Recognition of a bacterial immunity protein by an antibody Fv

The covered surface of Immunity protein 22, from a gammaproteobacterial polymorphic toxin system, consisted mostly of loops, with aromatic side chains set among acidic and basic ones. All structures and outcomes described here were computed predictions, untested by experiment.

Target: MNEQKTIPRSVWYGLDGKSYDSIAQELNSEDPLSRKWAAIYAIYKYKFLTNDPFRYYDFINNSKNSRYAIIIFSVPIETLETSDGIDDRDINIENFEELNSEEEINSFLKNNQVNPELFTAPWRCDYPL

Starting Fv, numbered sequentially along each chain: VH: QVQLVQSGAEVKKPGSSVKVSCKASGGSIIGGSIHWVRQAPGQGLEWIGRIIPALDITNYNQKFKGRATITADKSTSTAYMELSSLRSEDTAVYYCARTKYASSGYLAYWGQGTLVTVSS VL: QIQLTQSPSSLSASVGDRVTITCSASSSVEPMYWYQQKPGKAPKAWIYYTSRLQSGVPSRFSGSGSGTDYTLTISSLQPEDFATYYCQQVEGETFTFGGGTKVEIK

Predicted starting complex, target first:
């Protein structure tokens, strides 16, 4: 088997267990007035209730038939500093895919030049979602 | 804008239970996690546990496992913490606190506190 | 379970003094959060992500550190800074507070 970079095992098992709803890393932002992240969501763990169809962010709600979703997005720094939270309107999506395996996630990360070894628990990278 | 309003002070007998409420209002439509923190007279802050209402996930400080129960009613934007088998050392101010984001470790918003007195 | 030890537990200082509060973790943590609490009041969010000031916190406050050792510094103590300061960390699903440092004005 060829060796390739993967998400750290403790981080991945935190996502694919009950510890985290997402994992993330901060990315370099081309816009100095924005901050940028990549995040992976274990969509299969989410409850999609018919009486609360807007419970989650739009990208999560629209991914309900997949095991995972991955998003690359930015948020203006002013919004991060002044708001009480982030709405769908504040999320500037740069890339997004619904995925069903870690192998598909690794392909997306490679294609977008995102280092899988840098994923962490969301609070370790000041993740805003 | 986010405001947390807690239920009023309570006096309880040893062996009973108390249920404190925390009503959240304002802010983003997607909330953070709700945490419960207590402070005994003259002492520091002690984390009890949390709930992520959007996922119905709870986690507890092991010290309180089996005695504390944290729930949320999303329709009323209210979280609850119930502590059973009360003892005099459970006398404290009980705070609810909310993170700015669901995934954050930062308790950005705090309720006013609820004094619970356990005495015979 | 990670333990946070704050030092000193209390201190007295004069207006204008530089004050340093430390928070030591039993194993490596990152980031660290800080809260200010005045008597009879709820805690206030003060410093997040180790070094970032909450909106409205005066620039005389700063946070720093990494690994097991973190500090909160007040460069020139003011009368309104009289309070107890708590550090806090999260690891896995568990939140832990330090024991607090009470700052008194001479």
């Amino acid at each position: 088997m060829n060796e390739q970079k993967t998400i750290p095992r403790s981080v991945w098992y935190g996502l694919d267990g009950k510890s985290y709803d997402s994992i993330a890393q901060e990315l370099n932002s081309e816009d100095p007035l924005s901050r940028k992240w990549a995040a992976i969501y274990a969509i299969y763990k989410y409850k999609f209730l018919t009486n609360d169809p807007f419970r989650y962010y739009d990208f999560i709600n629209n991914s309900k038939n997949s095991r995972y979703a991955i998003i690359i997005f930015s948020v203006p720094i002013e919004t991060l500093e002044t708001s009480d939270g982030i709405d769908d309107r504040d999320i500037n999506i740069e890339n997004f895919e619904e995925l069903n395996s870690e192998e598909e996630i690794n392909s997306f990360l490679k294609n977008n030049q995102v280092n899988p070894e840098l994923f962490t628990a969301p609070w370790r990278c000041d993740y805003p979602l | 804008q986010v405001q947390l309003v807690q239920s009023g002070a309570e006096v309880k007998k040893p062996g009973s239970s108390v249920k404190v409420s925390c009503k959240a209002s304002g802010g983003s439509i997607i909330g953070g996690s709700i945490h419960w923190v207590r402070q005994a007279p003259g002492q520091g802050l002690e984390w009890i546990g949390r709930i992520i209402p959007a996922l119905d996930i709870t986690n507890y400080n092991q010290k309180f496992k089996g005695r504390a129960t944290i729930t949320a009613d999303k329709s009323t934007s209210t979280a609850y913490m119930e502590l059973s088998s009360l003892r005099s050392e459970d006398t404290a101010v009980y705070y609810c606190a909310r993170t700015k984001y669901a995934s954050s470790g930062y308790l950005a918003y705090w309720g006013q506190g609820t004094l619970v007195t356990v005495s015979s | 379970q990670i333990q946070l030890t704050q030092s000193p537990s209390s201190l007295s200082a004069s207006v204008g003094d530089r004050v340093t509060i430390t928070c030591s973790a039993s194993s490596s943590v990152e980031p660290m959060y800080w809260y200010q609490q005045k008597p009879g009041k709820a805690p206030k969010a003060w410093i997040y992500y180790t070094s970032r000031l909450q909106s409205g916190v005066p620039s005389r406050f700063s946070g720093s550190g990494s690994g097991t050792d973190y500090t909160l510094t007040i460069s020139s103590l003011q009368p309104e800074d009289f309070a107890t300061y708590y550090c806090q960390q999260v690891e896995g699903e568990t939140f832990t507070f330090g024991g607090g440092t009470k700052v008194e004005i001479k």

Mutant 1. Light-chain Glu91Gln altered a CDR-L3 residue that formed a salt bridge with target Arg124. The mutant was predicted to be a worse binder than the parent sequence. Glutamine still hydrogen-bonded to the arginine, suggesting that the charge itself mattered, although heavy-chain Asp56 also lost its salt bridge to target Arg55.

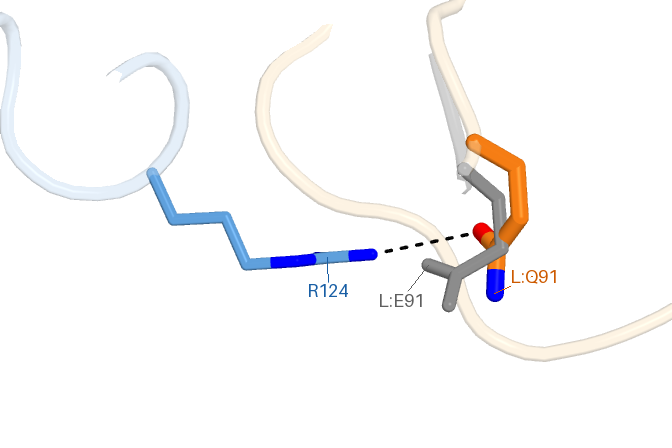
Light-chain Glu91Gln beside target Arg124, with the old side chain gray, the new one orange and the target blue. In every panel, a dashed line is a polar contact in that particular model; some don't hold up in repeat predictions, and the text doesn't count them.

Mutant 2. Heavy-chain Ile30Leu changed a CDR-H1 residue lying against target Tyr57. The mutant was expected to roughly equal the parent sequence in binding. Leucine rested on target Arg55 instead, an apparently even exchange, and was not retained.

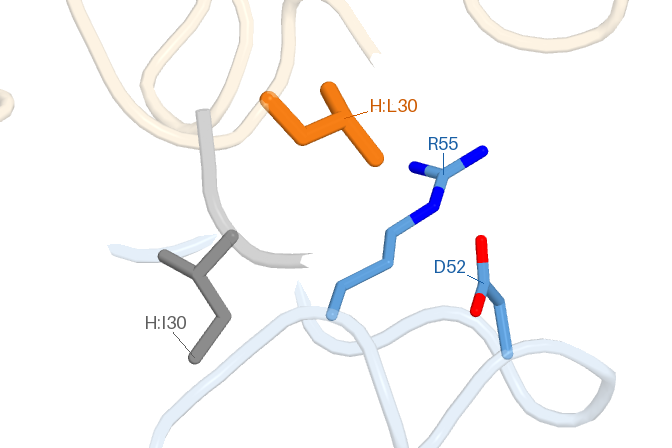
Heavy-chain Ile30Leu near target Asp52 and Arg55, with the old binder overlaid on the new pose.

Mutant 3. Heavy-chain Gly31Ser and light-chain Ser51Asp replaced residues with no steady target contact. Together they were expected to raise affinity greatly, and both entered the parent sequence. The new serine only grazed target Tyr57, and the aspartate found no lasting partner. Elsewhere, heavy-chain Ala54, Ile57 and Lys74 settled against target Tyr56, Asp21 and Phe54, respectively, and that lysine no longer lay close to target Arg55. These indirect changes may have outweighed the polar contacts lost, but neither edit could be credited alone.

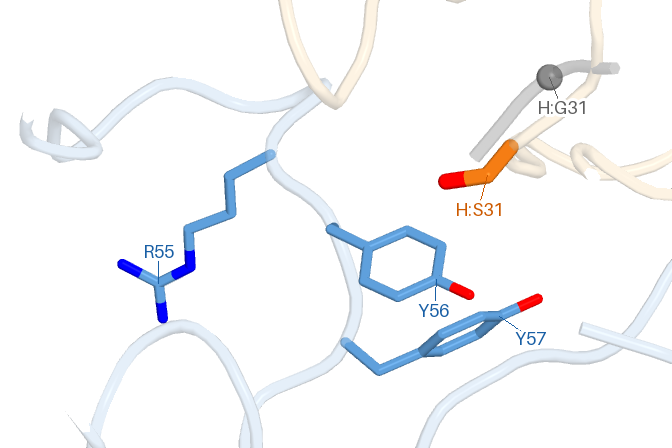
Heavy-chain Gly31Ser with target Arg55, Tyr56 and Tyr57.

Mutant 4. Heavy-chain Ser103Ile accompanied light-chain Tyr49Ala. The serine had touched target Pro122 and hydrogen-bonded to the backbone of Tyr127 and Leu129; the tyrosine had engaged target Arg124 and Asp126. The mutant was modelled as a far worse binder than the parent sequence. No reliable pose emerged, so crowding by isoleucine and loss of the aromatic ring remained only possible causes.

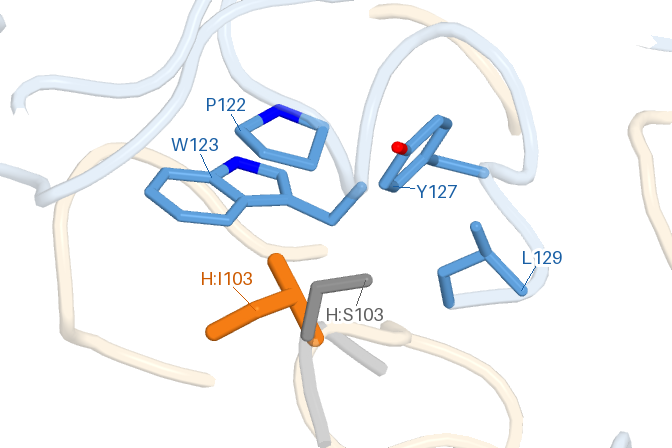
Heavy-chain Ser103Ile with target Pro122, Trp123, Tyr127 and Leu129.

Mutant 5. Heavy-chain Ile29Tyr enlarged a residue that touched target Phe54. The mutant was expected to about match the parent sequence, which was kept. Tyrosine made no steady contact, but heavy-chain Ile30 took over against the phenylalanine, perhaps compensating.

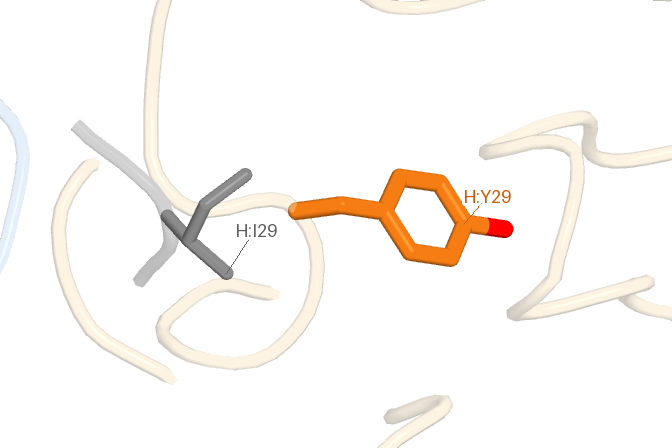
Heavy-chain Ile29Tyr, with the old binder overlaid on the new pose and no target residue close enough to draw.

Mutant 6. Heavy-chain Leu55Val shortened a CDR-H2 side chain nestled against target Tyr46 and Tyr56. The edit was predicted to lower affinity sharply. The pose shifted, and valine met target Asp21, Lys45 and Tyr46. Leucine's longer reach was probably needed to span both rings.

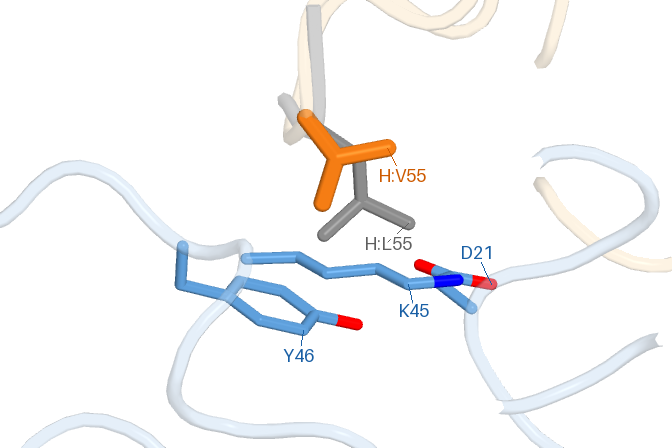
Heavy-chain Leu55Val near target Asp21, Lys45 and Tyr46, with the old binder overlaid on the new pose.

Mutant 7. Heavy-chain Ser31Trp was paired with light-chain Glu30Tyr. The serine had brushed target Tyr57, and the glutamate's backbone had hydrogen-bonded to target Arg124. The mutant was computed to be about as good a binder as the parent sequence and was set aside. Tryptophan covered target Tyr57, Ile86 and Asp87, while tyrosine skimmed Trp123 and Arg124. Lost CDR-H3 contacts may have offset the added packing.

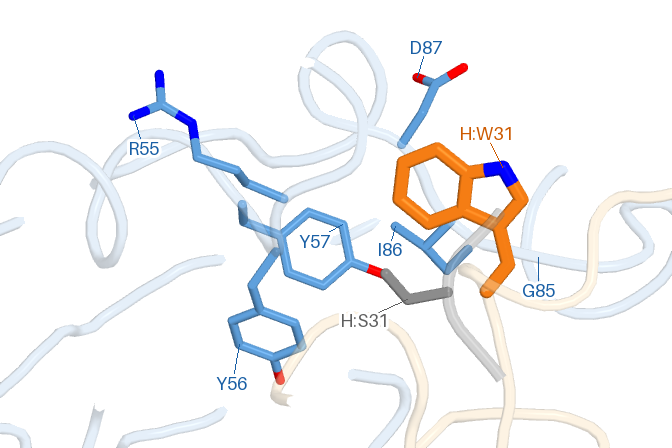
Heavy-chain Ser31Trp with target residues including Tyr57, Ile86 and Asp87.

Mutant 8. Heavy-chain Ile30Pro replaced a residue by then only lightly touching target Ile86 and Asp87. The mutant was expected to fall far short of the parent sequence in binding. Proline made similarly faint contacts, with target Arg55, Tyr57 and Ile86, which explained little. Since leucine had been tolerated, proline's backbone constraint was a plausible cause.

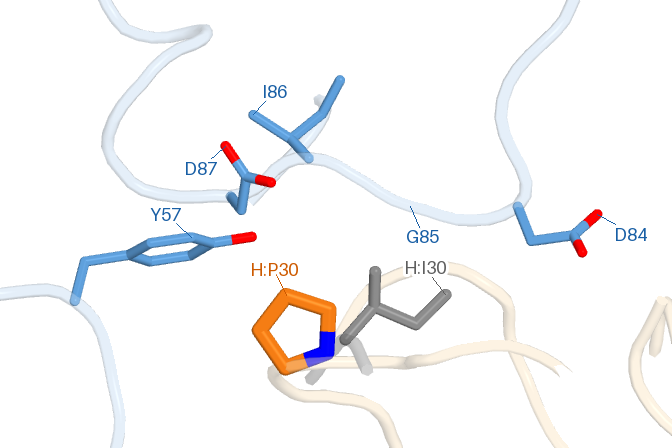
Heavy-chain Ile30Pro with target Tyr57 and Asp84 through Asp87.

Mutant 9. Heavy-chain Ala54Ile and light-chain Glu91Val altered, respectively, a contact with target Tyr56 and the salt bridge to target Arg124. The pair was predicted to reduce affinity greatly. Isoleucine spread across target Phe54, Arg55 and Tyr56, but heavy-chain Leu55 lost that tyrosine, and valine had no steady partner. Both the disturbed packing and the missing charge may have contributed.

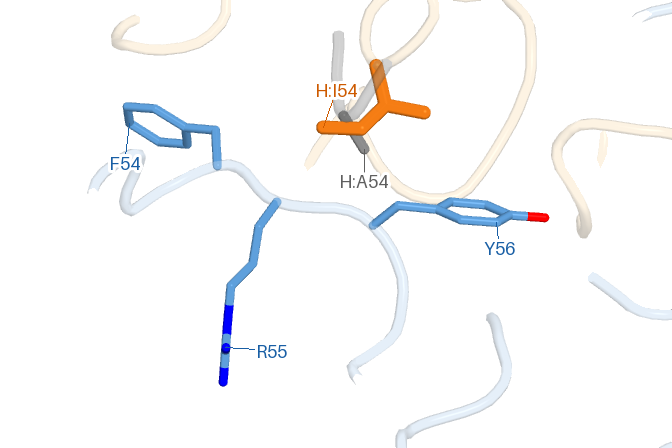
Heavy-chain Ala54Ile with target Phe54, Arg55 and Tyr56.

Mutant 10. Light-chain Glu93Asn changed a residue that touched target Trp123 and hydrogen-bonded to the backbone of target Asp21, near its carboxylate. The mutant was predicted to be a better binder and became the parent sequence. Asparagine kept the tryptophan contact and hydrogen-bonded to target Asp21 and the Ser19 backbone, while heavy-chain Arg50 gained a salt bridge to the same aspartate. A neutral amide probably relieved repulsion while supplying a hydrogen-bond donor.

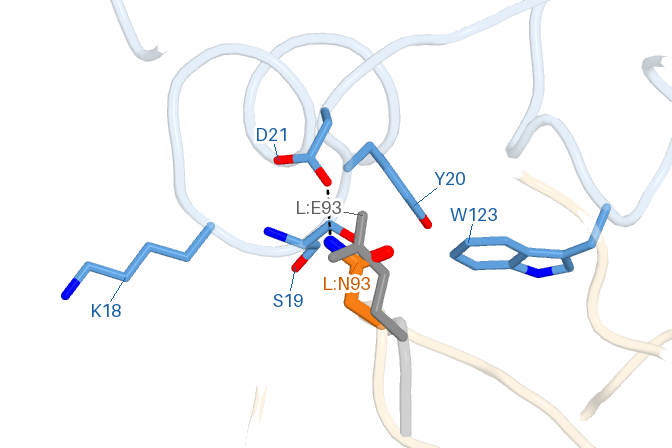
Light-chain Glu93Asn with target Lys18 through Asp21 and Trp123.

Mutant 11. Light-chain Glu91Trp replaced the glutamate that paired with target Arg124 and now also hydrogen-bonded to target Tyr20. The mutant was expected to fall short of the parent sequence in binding. Tryptophan merely grazed target Trp123. As with glutamine and valine, losing the carboxylate was the likely cost.

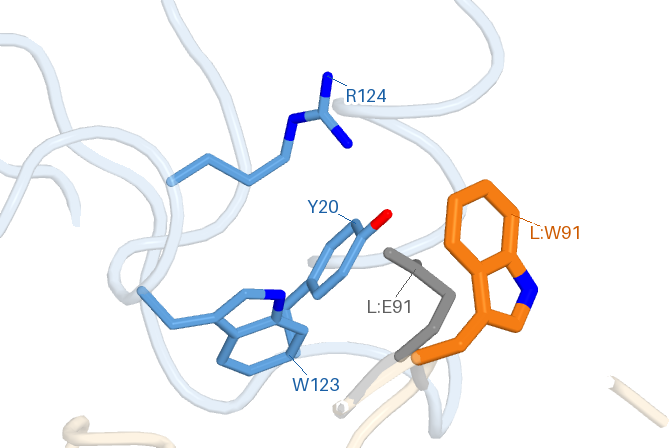
Light-chain Glu91Trp with target Tyr20, Trp123 and Arg124.

Mutant 12. Heavy-chain Tyr101Trp and Gly105Tyr both lay in CDR-H3. The original tyrosine had hydrogen-bonded to the target Leu80 backbone and rested on Gly85, Ile86 and Pro128; the glycine had brushed target Trp123. The edits were expected to lower affinity severely. The Fv could not be placed with confidence, possibly because one or both larger side chains lacked room.

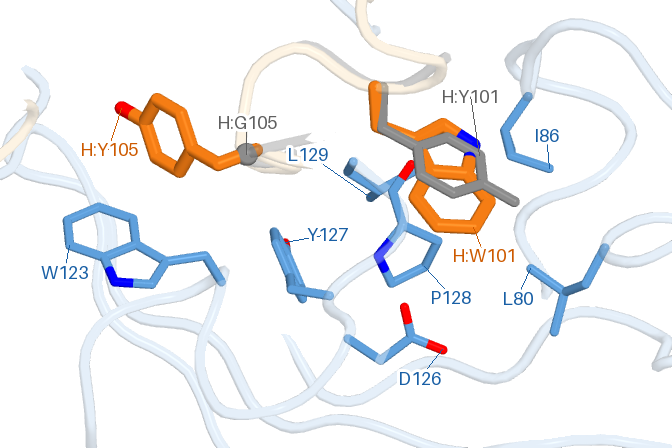
Heavy-chain Tyr101Trp and Gly105Tyr with target residues including Leu80, Ile86, Trp123 and Pro128.

Mutant 13. Heavy-chain Asp56Trp came with light-chain Val90Leu. The aspartate had formed a salt bridge with target Lys47, and the valine had held target Trp123 through packing and a backbone hydrogen bond. The mutant was modelled as a worse binder than the parent sequence. Leucine preserved valine's contacts, whereas the new tryptophan lay on target Arg55 and heavy-chain Leu55 lost target Tyr56. This pointed toward the heavy-chain edit without isolating it.

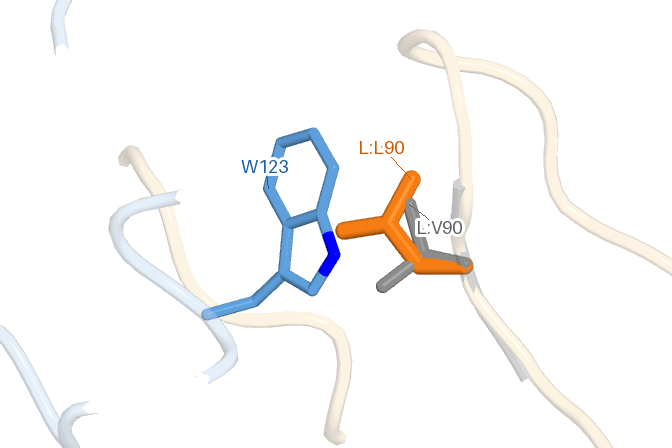
Light-chain Val90Leu with target Trp123.

Mutant 14. Heavy-chain Ser103Met was combined with light-chain Pro31Phe. The serine had engaged target Pro122 and Leu129, while the proline had skimmed target Trp123 and Arg124. The mutant was expected to trail the parent sequence by far in binding. Both replacements added packing, but the serine hydroxyl's bond to the target Leu129 backbone disappeared, as did bonds from light-chain Tyr49 and Asn93 to the target backbone. Extra nonpolar contact apparently could not repay these losses, though neither edit was tested alone.

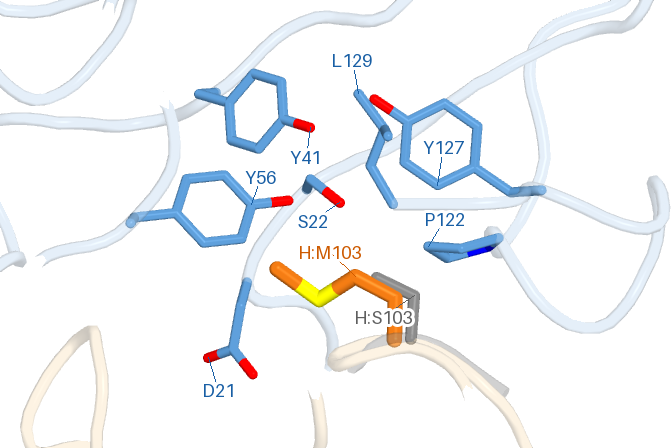
Heavy-chain Ser103Met with target residues including Pro122, Tyr127 and Leu129.

Mutant 15. Light-chain Tyr49Asp replaced a residue that hydrogen-bonded to the target Arg124 backbone and leaned on Asp126. The edit was predicted to leave affinity essentially intact and was not adopted. The new aspartate merely sat near the like charge of target Asp126, so the contacts did not explain this tolerance. The result cast suspicion on heavy-chain Ser103Ile in mutant 4.

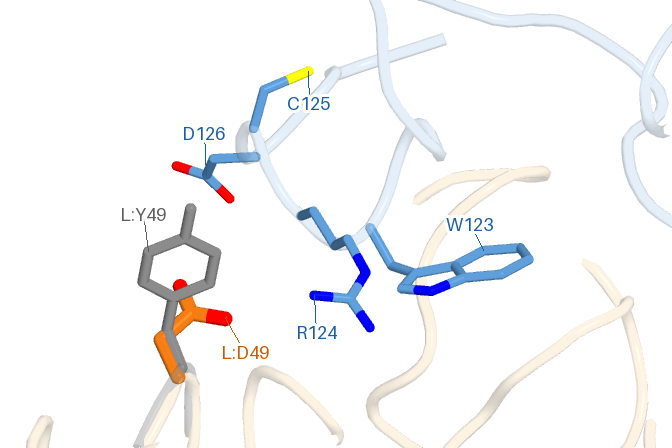
Light-chain Tyr49Asp with target Trp123 through Asp126.

The best design was mutant 10, carrying heavy-chain Gly31Ser and light-chain Ser51Asp and Glu93Asn. It had a confidently modelled interface and was predicted to bind far better than the starting Fv.

Final sequence: VH: QVQLVQSGAEVKKPGSSVKVSCKASGGSIISGSIHWVRQAPGQGLEWIGRIIPALDITNYNQKFKGRATITADKSTSTAYMELSSLRSEDTAVYYCARTKYASSGYLAYWGQGTLVTVSS VL: QIQLTQSPSSLSASVGDRVTITCSASSSVEPMYWYQQKPGKAPKAWIYYTDRLQSGVPSRFSGSGSGTDYTLTISSLQPEDFATYYCQQVEGNTFTFGGGTKVEIK

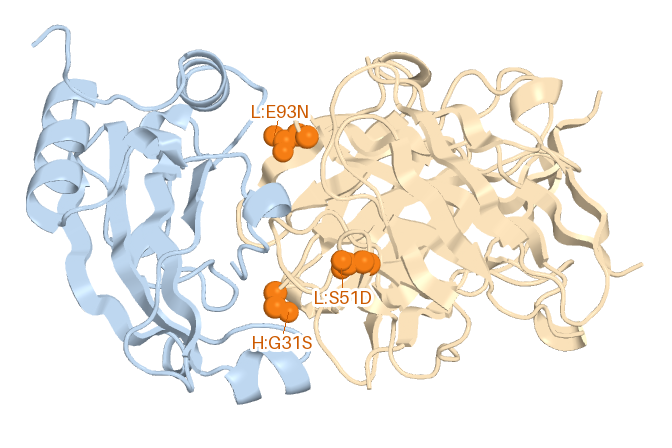
The final complex, with the target pale blue, the binder pale orange and side chains differing from the start as orange spheres.

Overall, the predictions favored matched charges in CDR-L3: an acid at light-chain 91 for target Arg124, and a neutral amide at light-chain 93 beside target Asp21. Heavy-chain Ser31 and light-chain Asp51 were favored as a pair, despite little direct contact. Heavy-chain 55 was best served by leucine spanning target Tyr46 and Tyr56. Paired edits suggested, less firmly, keeping heavy-chain Ala54 small, Asp56 acidic, and Tyr101 and Ser103 available to hydrogen-bond with the target backbone. The predictions disfavored proline at heavy-chain 30, and every mutant that added bulk to CDR-H2 or CDR-H3.